# Side-chain swaps in a nanobody against a DUF4911 protein

The target is a DUF4911 domain-containing protein from Thermotogota.

Target sequence: MEYDVYLRIKSEDVHKLGYILEVEDNFVNMRKYENGLLRILVPADMLQELLEFLETVRKHVDFEVVECRENNGRI

Starting nanobody, numbered sequentially along the chain: QVQLVESGGGLVQAGASLRLSCAASGSSLWSKNSLMGWYRQAPGKQRELVAAIMMDTGSTNYADSVKGRFTISRDRAKNMVYLQMNSLKPEDTAVYYCNFLRIYYGRTESSWGQGTQVTVSS

Predicted starting complex, target first:
Amino acid sequence: MEYDVYLRIKSEDVHKLGYILEVEDNFVNMRKYENGLLRILVPADMLQELLEFLETVRKHVDFEVVECRENNGRI
Amino acid sequence: QVQLVESGGGLVQAGASLRLSCAASGSSLWSKNSLMGWYRQAPGKQRELVAAIMMDTGSTNYADSVKGRFTISRDRAKNMVYLQMNSLKPEDTAVYYCNFLRIYYGRTESSWGQGTQVTVSS
């Protein structure tokens, strides 16, 4: 099972976040950026690790974690 | 700040059952975007997810290795989360940890318990 994590982030900062996440072994998929919200798809067994890692990334990239929901197969 | 205390661990033989408890205090666990989970760590291994539950919806997730044997549940009145472990195997031997995650004003808050030992002998 997978989860959607939504971040509020400026469009100019999305590539910076993407680069940082790729360096950490790409266990997540950045899916869609629309109206200031970035949707990240993550496996359930990596969700806790992702969320804790994102708190360390906040030192370098300005964003807010807005929501976490179960993903029922949405791409 | 949420504080978590695990209990219910022990030494049992293969095929036995145990129920782990996680008592929570300090704040509400039941808001949107709150997740409770059980993790385990065996000697020399990385900590791994065992089971998780979304506290507002009750939606559950299990590691493949425990599906059909373990059940995570919640008790709002007692502010507790449980892990019922049936048909225990020696490979289930580990320290079991309770974890709470929530999204709080744009940030993620994480809390861990101290752990409880489960040992399954063959």

All structures and effects on binding here are computational predictions, not measurements.

## M54->G/S59->V

If we introduce M54->G/S59->V, does predicted binding go down?

Result: Yes, it drops sharply. In the starting nanobody, both CDR2 residues meet target E70: M54 rests against it and S59 hydrogen-bonds to it. Glycine removes the packing surface and valine the hydroxyl, so either swap could explain why the mutant cannot be placed reliably on the target.

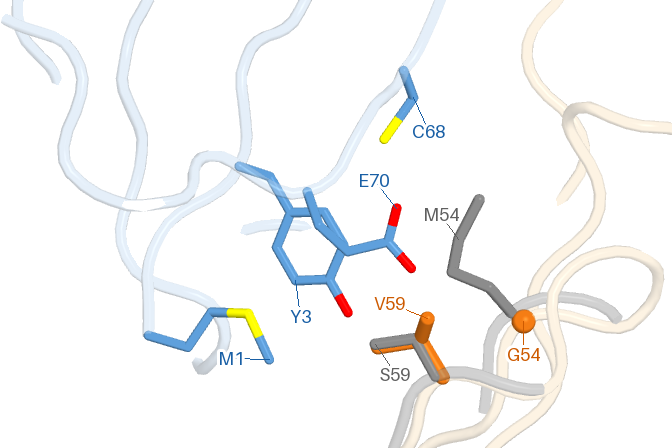
M54->G/S59->V near target Y3, C68 and E70, with old side chains gray, new ones orange and target residues blue. Only one of the repeated predictions is pictured each time, with dashes for its possible hydrogen bonds; the text goes by what most predictions agree on, which may be fewer bonds.

## S59->D/G106->S

Would S59->D/G106->S be predicted to mature affinity?

Result: No, predicted affinity erodes badly, and the binding mode becomes uncertain. Aspartate puts a negative charge where S59 bonds to target E70, inviting repulsion. In CDR3, G106 uses its backbone to hydrogen-bond with target R58 and the backbone of target V65, a close approach that even serine may disturb.

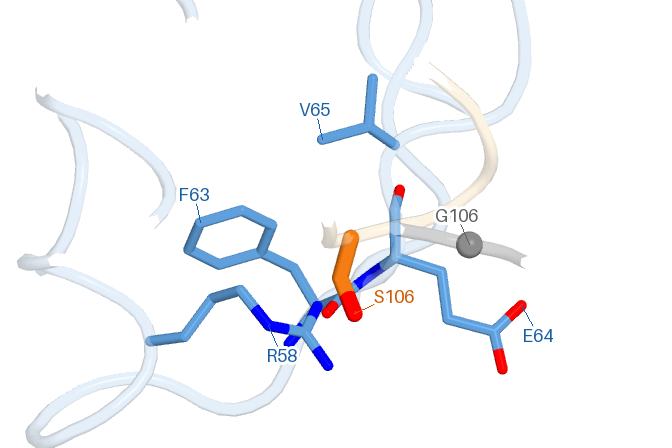
G106->S beside target R58, E64 and V65.

## I103->V/G106->R

How does I103->V/G106->R compare with the current lead, still the starting nanobody?

Result: It probably underperforms by a wide margin. Binder I103, in CDR3, lies along the target strand from V65 to C68, and valine offers less surface to cover it. Arginine at 106 adds bulk and positive charge near target R58. No dependable pose emerges to show which matters more.

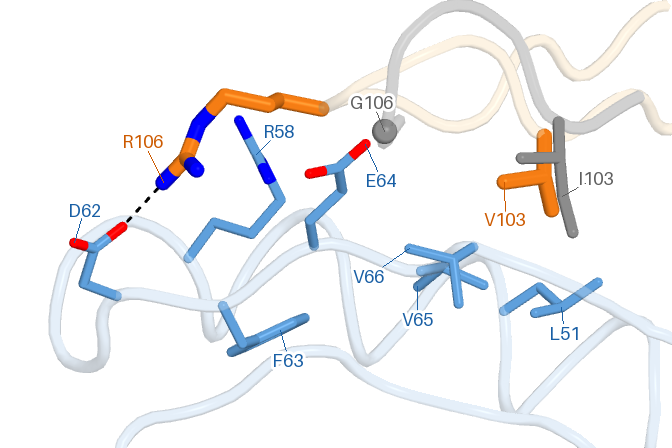
I103->V/G106->R with target R58, E64, V65 and V66.

## M54->Q/G106->R

Does M54->Q/G106->R make the nanobody a weaker binder in the prediction?

Result: Yes, much weaker. Glutamine roughly keeps the length of the methionine beside target E70 but is more polar. Arginine again replaces the glycine that bonds to target R58 and V65. The pose is unresolved, and the recurring G106 swap is a reasonable suspect.

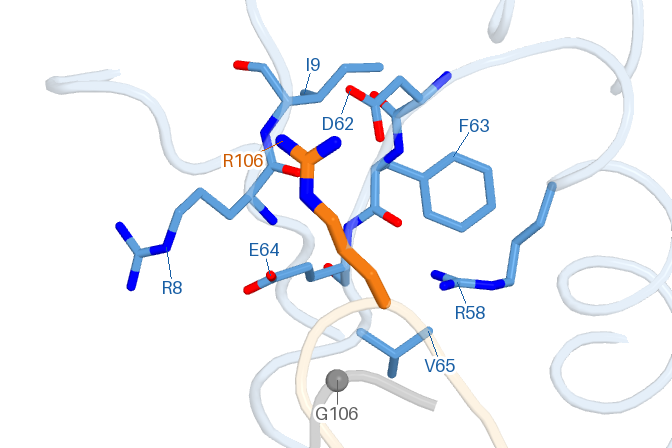
G106->R among target R58, D62, F63 and V65.

## M36->I/T108->I

With M36->I/T108->I in place, does modelled binding fall?

Result: Yes, it falls, and the docking is uncertain. Binder T108, in CDR3, leans on L51 and E55 of a target helix and bonds to E55 through its backbone. Isoleucine keeps the branch next to the backbone while adding bulk, which may fit poorly. M36 in CDR1 has no consistent target contact, though swapping it could affect the nanobody's own packing.

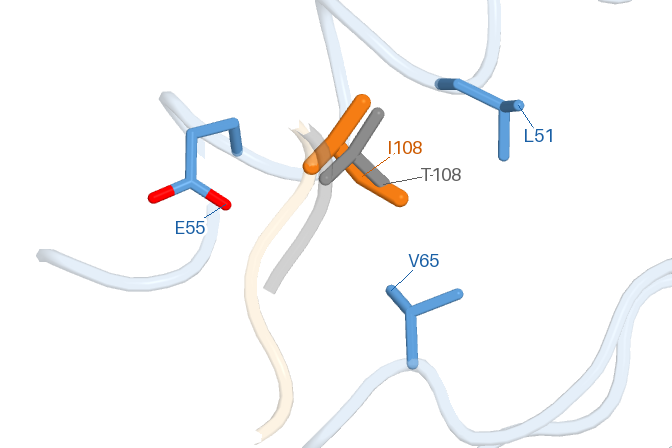
T108->I facing target L51, E55 and V65.

## N61->L/G106->N

Is N61->L/G106->N expected to be an affinity-maturing change?

Result: No, expected affinity declines steeply. Binder N61, in CDR2, touches target M1, and leucine keeps its size but gives up the polar amide. Asparagine at 106 may crowd the backbone bonds to target R58 and V65. Without a trustworthy pose, neither explanation can be singled out.

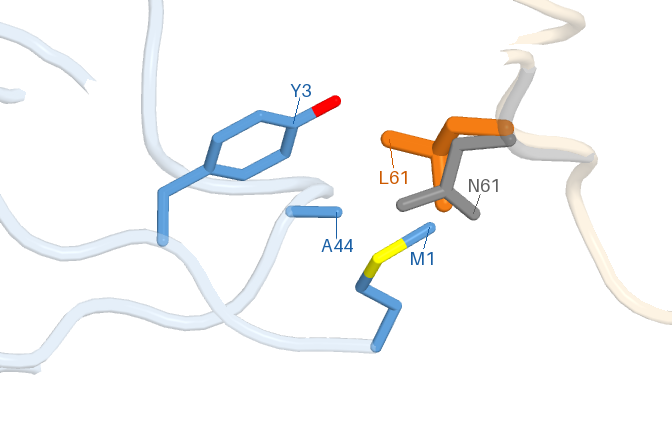
N61->L near target M1, Y3 and A44.

## N33->S

How does N33->S fare against the current lead?

Result: It probably outperforms it, and the mutant becomes the current lead. In CDR1, N33 sits against target E67 and hydrogen-bonds to the backbone of target C68. Serine only grazes target E67, C68 and R69, and binder I103 loses its contact with C68. These thinner contacts do not explain the gain, although a smaller polar residue may sit more easily beside the strand.

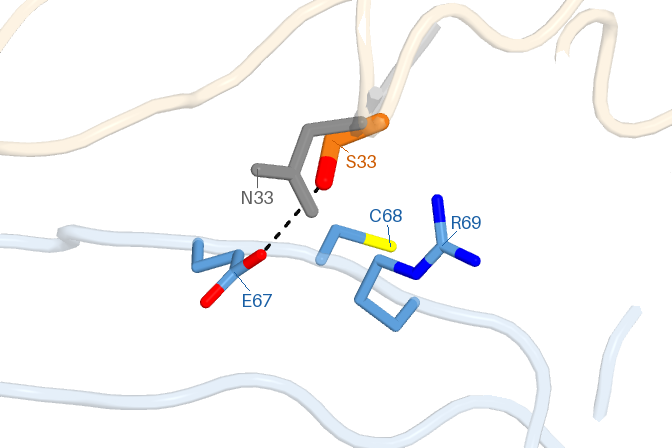
N33->S alongside target E67, C68 and R69.

## A52->V/L101->I

Does A52->V/L101->I weaken predicted binding?

Result: No, it is predicted to strengthen it, and both swaps join S33 in the current lead. Position 52 in CDR2 only brushes target Y3, as either alanine or valine. In CDR3, L101 touches target L51, whereas isoleucine reaches both Q48 and L51.

Elsewhere, binder L35 meets target L47, binder I103 regains target C68, and binder S110 gains a hydrogen bond to target E52. A snugger fit against the helix is plausible, but neither swap can take the credit alone.

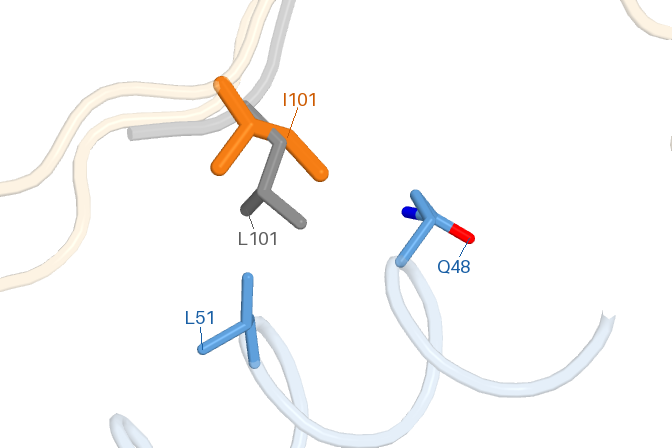
L101->I against target Q48 and L51.

## S59->P/G106->K

If we introduce S59->P/G106->K, does computed binding decrease?

Result: Yes, it decreases greatly, leaving no convincing pose. Proline removes the hydroxyl with which binder S59 bonds to target E70, and it constrains the backbone. Lysine puts a long, positive side chain where G106 bonds to target R58 and V65. Either could unsettle the interface.

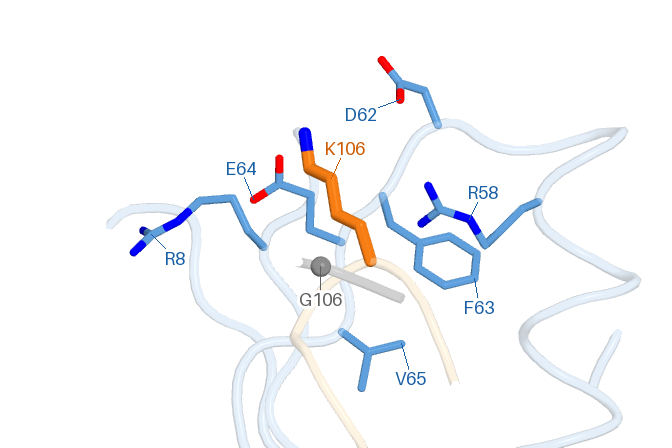
G106->K near target R8, R58, E64 and V65.

## T108->H

Would T108->H count as affinity maturation in the prediction?

Result: No, predicted affinity erodes severely, and this time a single swap is responsible. Binder T108 nestles against target L51 and E55, with a backbone bond to E55. The mutant has no well-defined placement, suggesting that a rigid, polar ring fits poorly against this part of the helix.

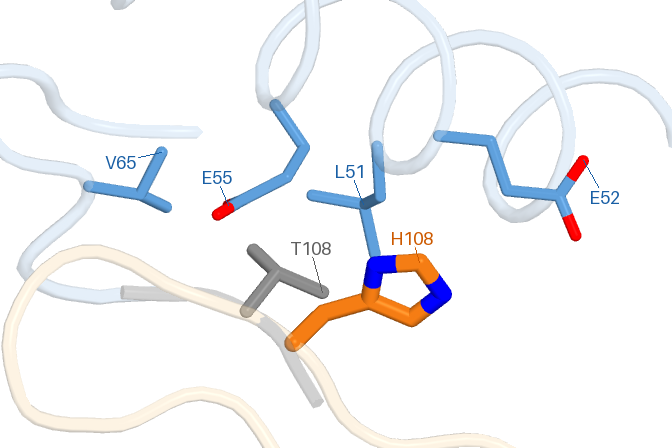
T108->H beside target L51, E52 and E55.

## L35->I/M54->G

How does L35->I/M54->G measure up to the current lead?

Result: It probably falls far short. Binder L35, in CDR1, contacts target Y3 and L47, while binder M54 now spans target Y3, R69 and E70. Isoleucine changes the shape of one side chain and glycine deletes the other. Both may loosen the packing around Y3, though the pose is too uncertain to tell.

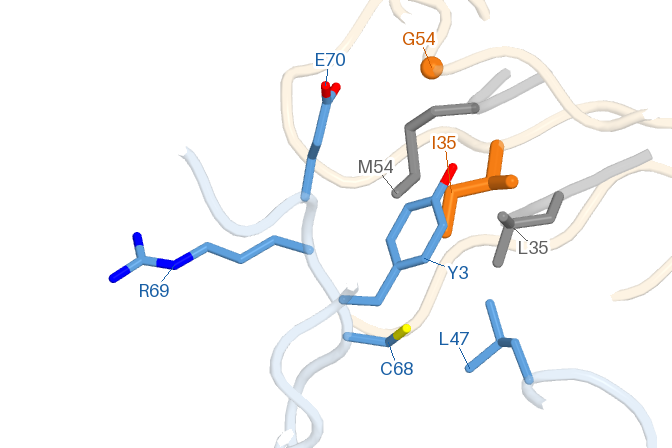
L35->I/M54->G around target Y3, L47, R69 and E70.

## I101->L/T108->L

Is the nanobody expected to bind more weakly with I101->L/T108->L?

Result: No, it is expected to bind more strongly, and this mutant becomes the current lead, keeping S33 and V52. Binder position 101 returns to leucine and trades target Q48 and L51 for L47. Position 108 gives up its contact and backbone bond with target E55, and its leucine settles against target L50, L51 and V65.

Binder Y39, N99 and S110 all gain hydrogen bonds to target Q48. In exchange, binder L35 leaves target L47, M54 leaves target E70, and S59 loses its bond to E70.

Leucine branches farther from the backbone than threonine or isoleucine and is less polar than histidine, so it may suit this hydrophobic patch better. That remains an inference, because the two swaps arrive together.

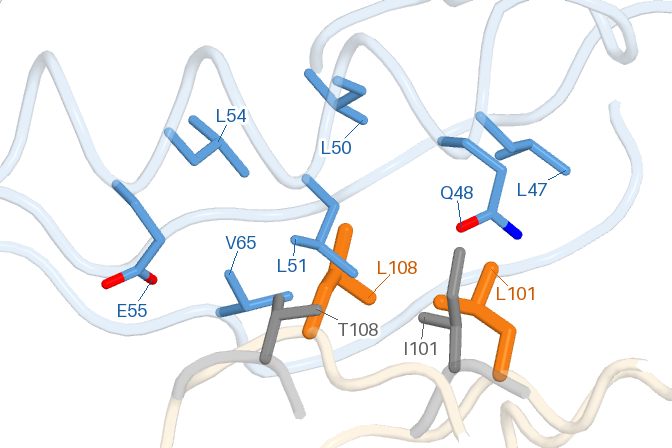
I101->L/T108->L against target L47, Q48, L50, L51 and V65.

## T57->E/G106->L

Once we introduce T57->E/G106->L, does predicted binding go down?

Result: Yes, it plunges, with no credible pose. Binder T57, in CDR2, hydrogen-bonds to target E70, which would probably repel a glutamate. Leucine adds bulk where binder G106 pairs with the backbone of target V65. Every mutant that replaces G106 fares badly, suggesting a need for glycine's small size or flexibility, but each also carries another swap.

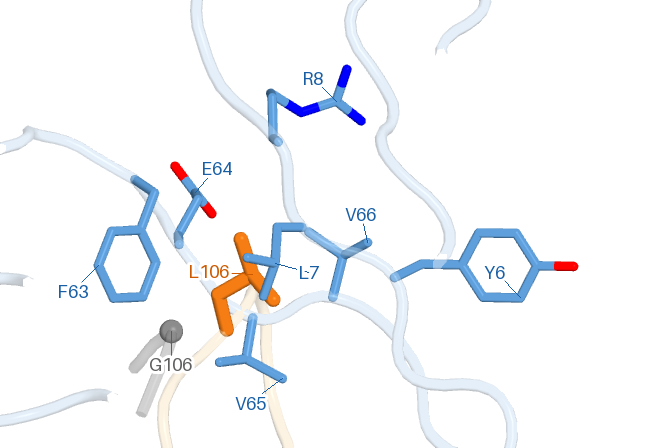
G106->L near target L7, F63, E64 and V65.

## R107->Y

Is R107->Y predicted to be affinity-maturing?

Result: No, predicted affinity suffers heavily. Binder R107, in CDR3, forms a salt bridge with target E55 and lies against target R58 despite their like charges. Tyrosine removes both the repulsion and the salt bridge, and the pose becomes unreliable. The attraction to E55, or arginine's flexible shape, seems to outweigh the nearby positive charge.

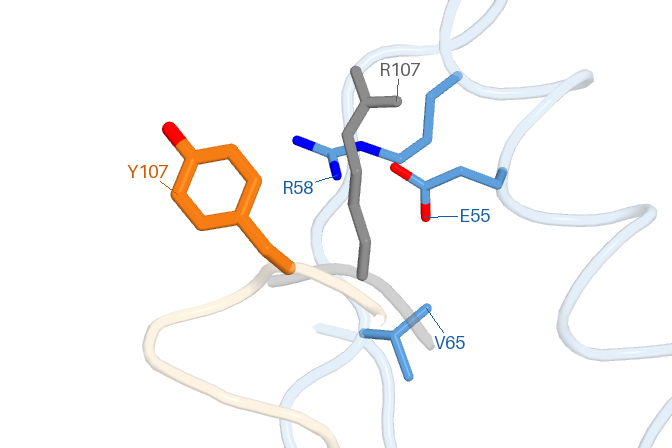
R107->Y beside target E55 and R58.

## I103->P

How does I103->P perform relative to the current lead?

Result: It probably performs far worse. Binder I103 covers target V65, V66 and E67. With proline the nanobody shifts, position 103 lands on target V23 and E24, and binder N61 loses its hydrogen bond to the backbone of target M1. Proline's short ring and restricted backbone likely keep CDR3 from lying along the strand.

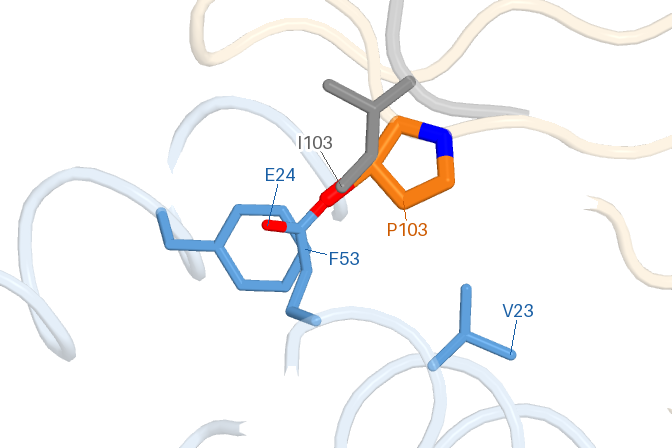
I103->P with target V23, E24 and F53.

## S33->N

Does S33->N make this a weaker binder in the model?

Result: Yes, it is modelled as far weaker. In the current lead, S33 touches target C68 and hydrogen-bonds to its backbone. Asparagine keeps that bond but leans on target E67. Binder S59 regains its bond to target E70, while binder I103 and L108 pick up target C68 and E52, respectively.

However, binder Y39 and N99 lose their bonds to target Q48, and binder N61 loses its bond to target M1. The larger side chain may nudge the nanobody away from those anchors. Serine is preferred in both directions of this swap.

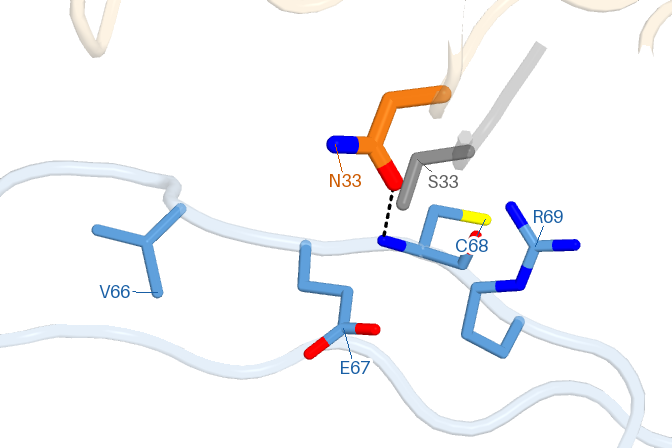
S33->N along target V66, E67, C68 and R69.

## The overall best design

The best design is the lead that emerges from I101->L/T108->L, and it differs from the start by N33->S/A52->V/T108->L. Its predicted binding is far better than the starting nanobody's, and its interface is modelled with confidence.

Final sequence: QVQLVESGGGLVQAGASLRLSCAASGSSLWSKSSLMGWYRQAPGKQRELVAVIMMDTGSTNYADSVKGRFTISRDRAKNMVYLQMNSLKPEDTAVYYCNFLRIYYGRLESSWGQGTQVTVSS

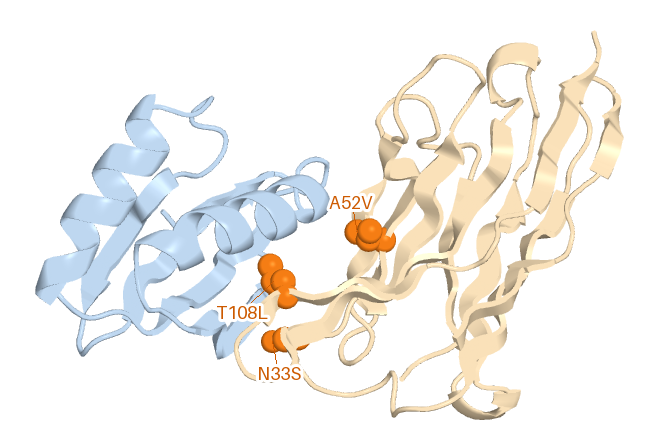
The final complex, with the target pale blue, the nanobody pale orange and side chains that differ from the start as orange spheres.

## What this target wants from a binder

The predictions favor a CDR3 that spans the target's helix and neighboring strand. That means aliphatic side chains at binder 101, 103 and 108, covering target L47, L50, L51 and V65 to E67. It also means glycine at 106 for backbone pairing with target V65, and arginine at 107 for the salt bridge with target E55.

Around this core, they favor a small serine at binder 33 beside target C68, and polar partners for target Q48 at binder Y39, N99 and S110. Hydrophobic binder L35, V52 and M54 surround target Y3, while binder D56, T57 and N61 bond to target R69, E70 and M1, respectively. The framework adds L49 against target A44 and D45, and W112 against target Q48. These supporting roles rest on modelled contacts, since only position 33 among them is tested alone.

The clearest things to avoid, according to the predictions, are asparagine at binder 33, proline at 103, tyrosine at 107 and histidine at 108. Paired swaps also argue, less directly, against replacing binder G106, stripping the side chain from binder M54, or placing acidic residues next to target E70.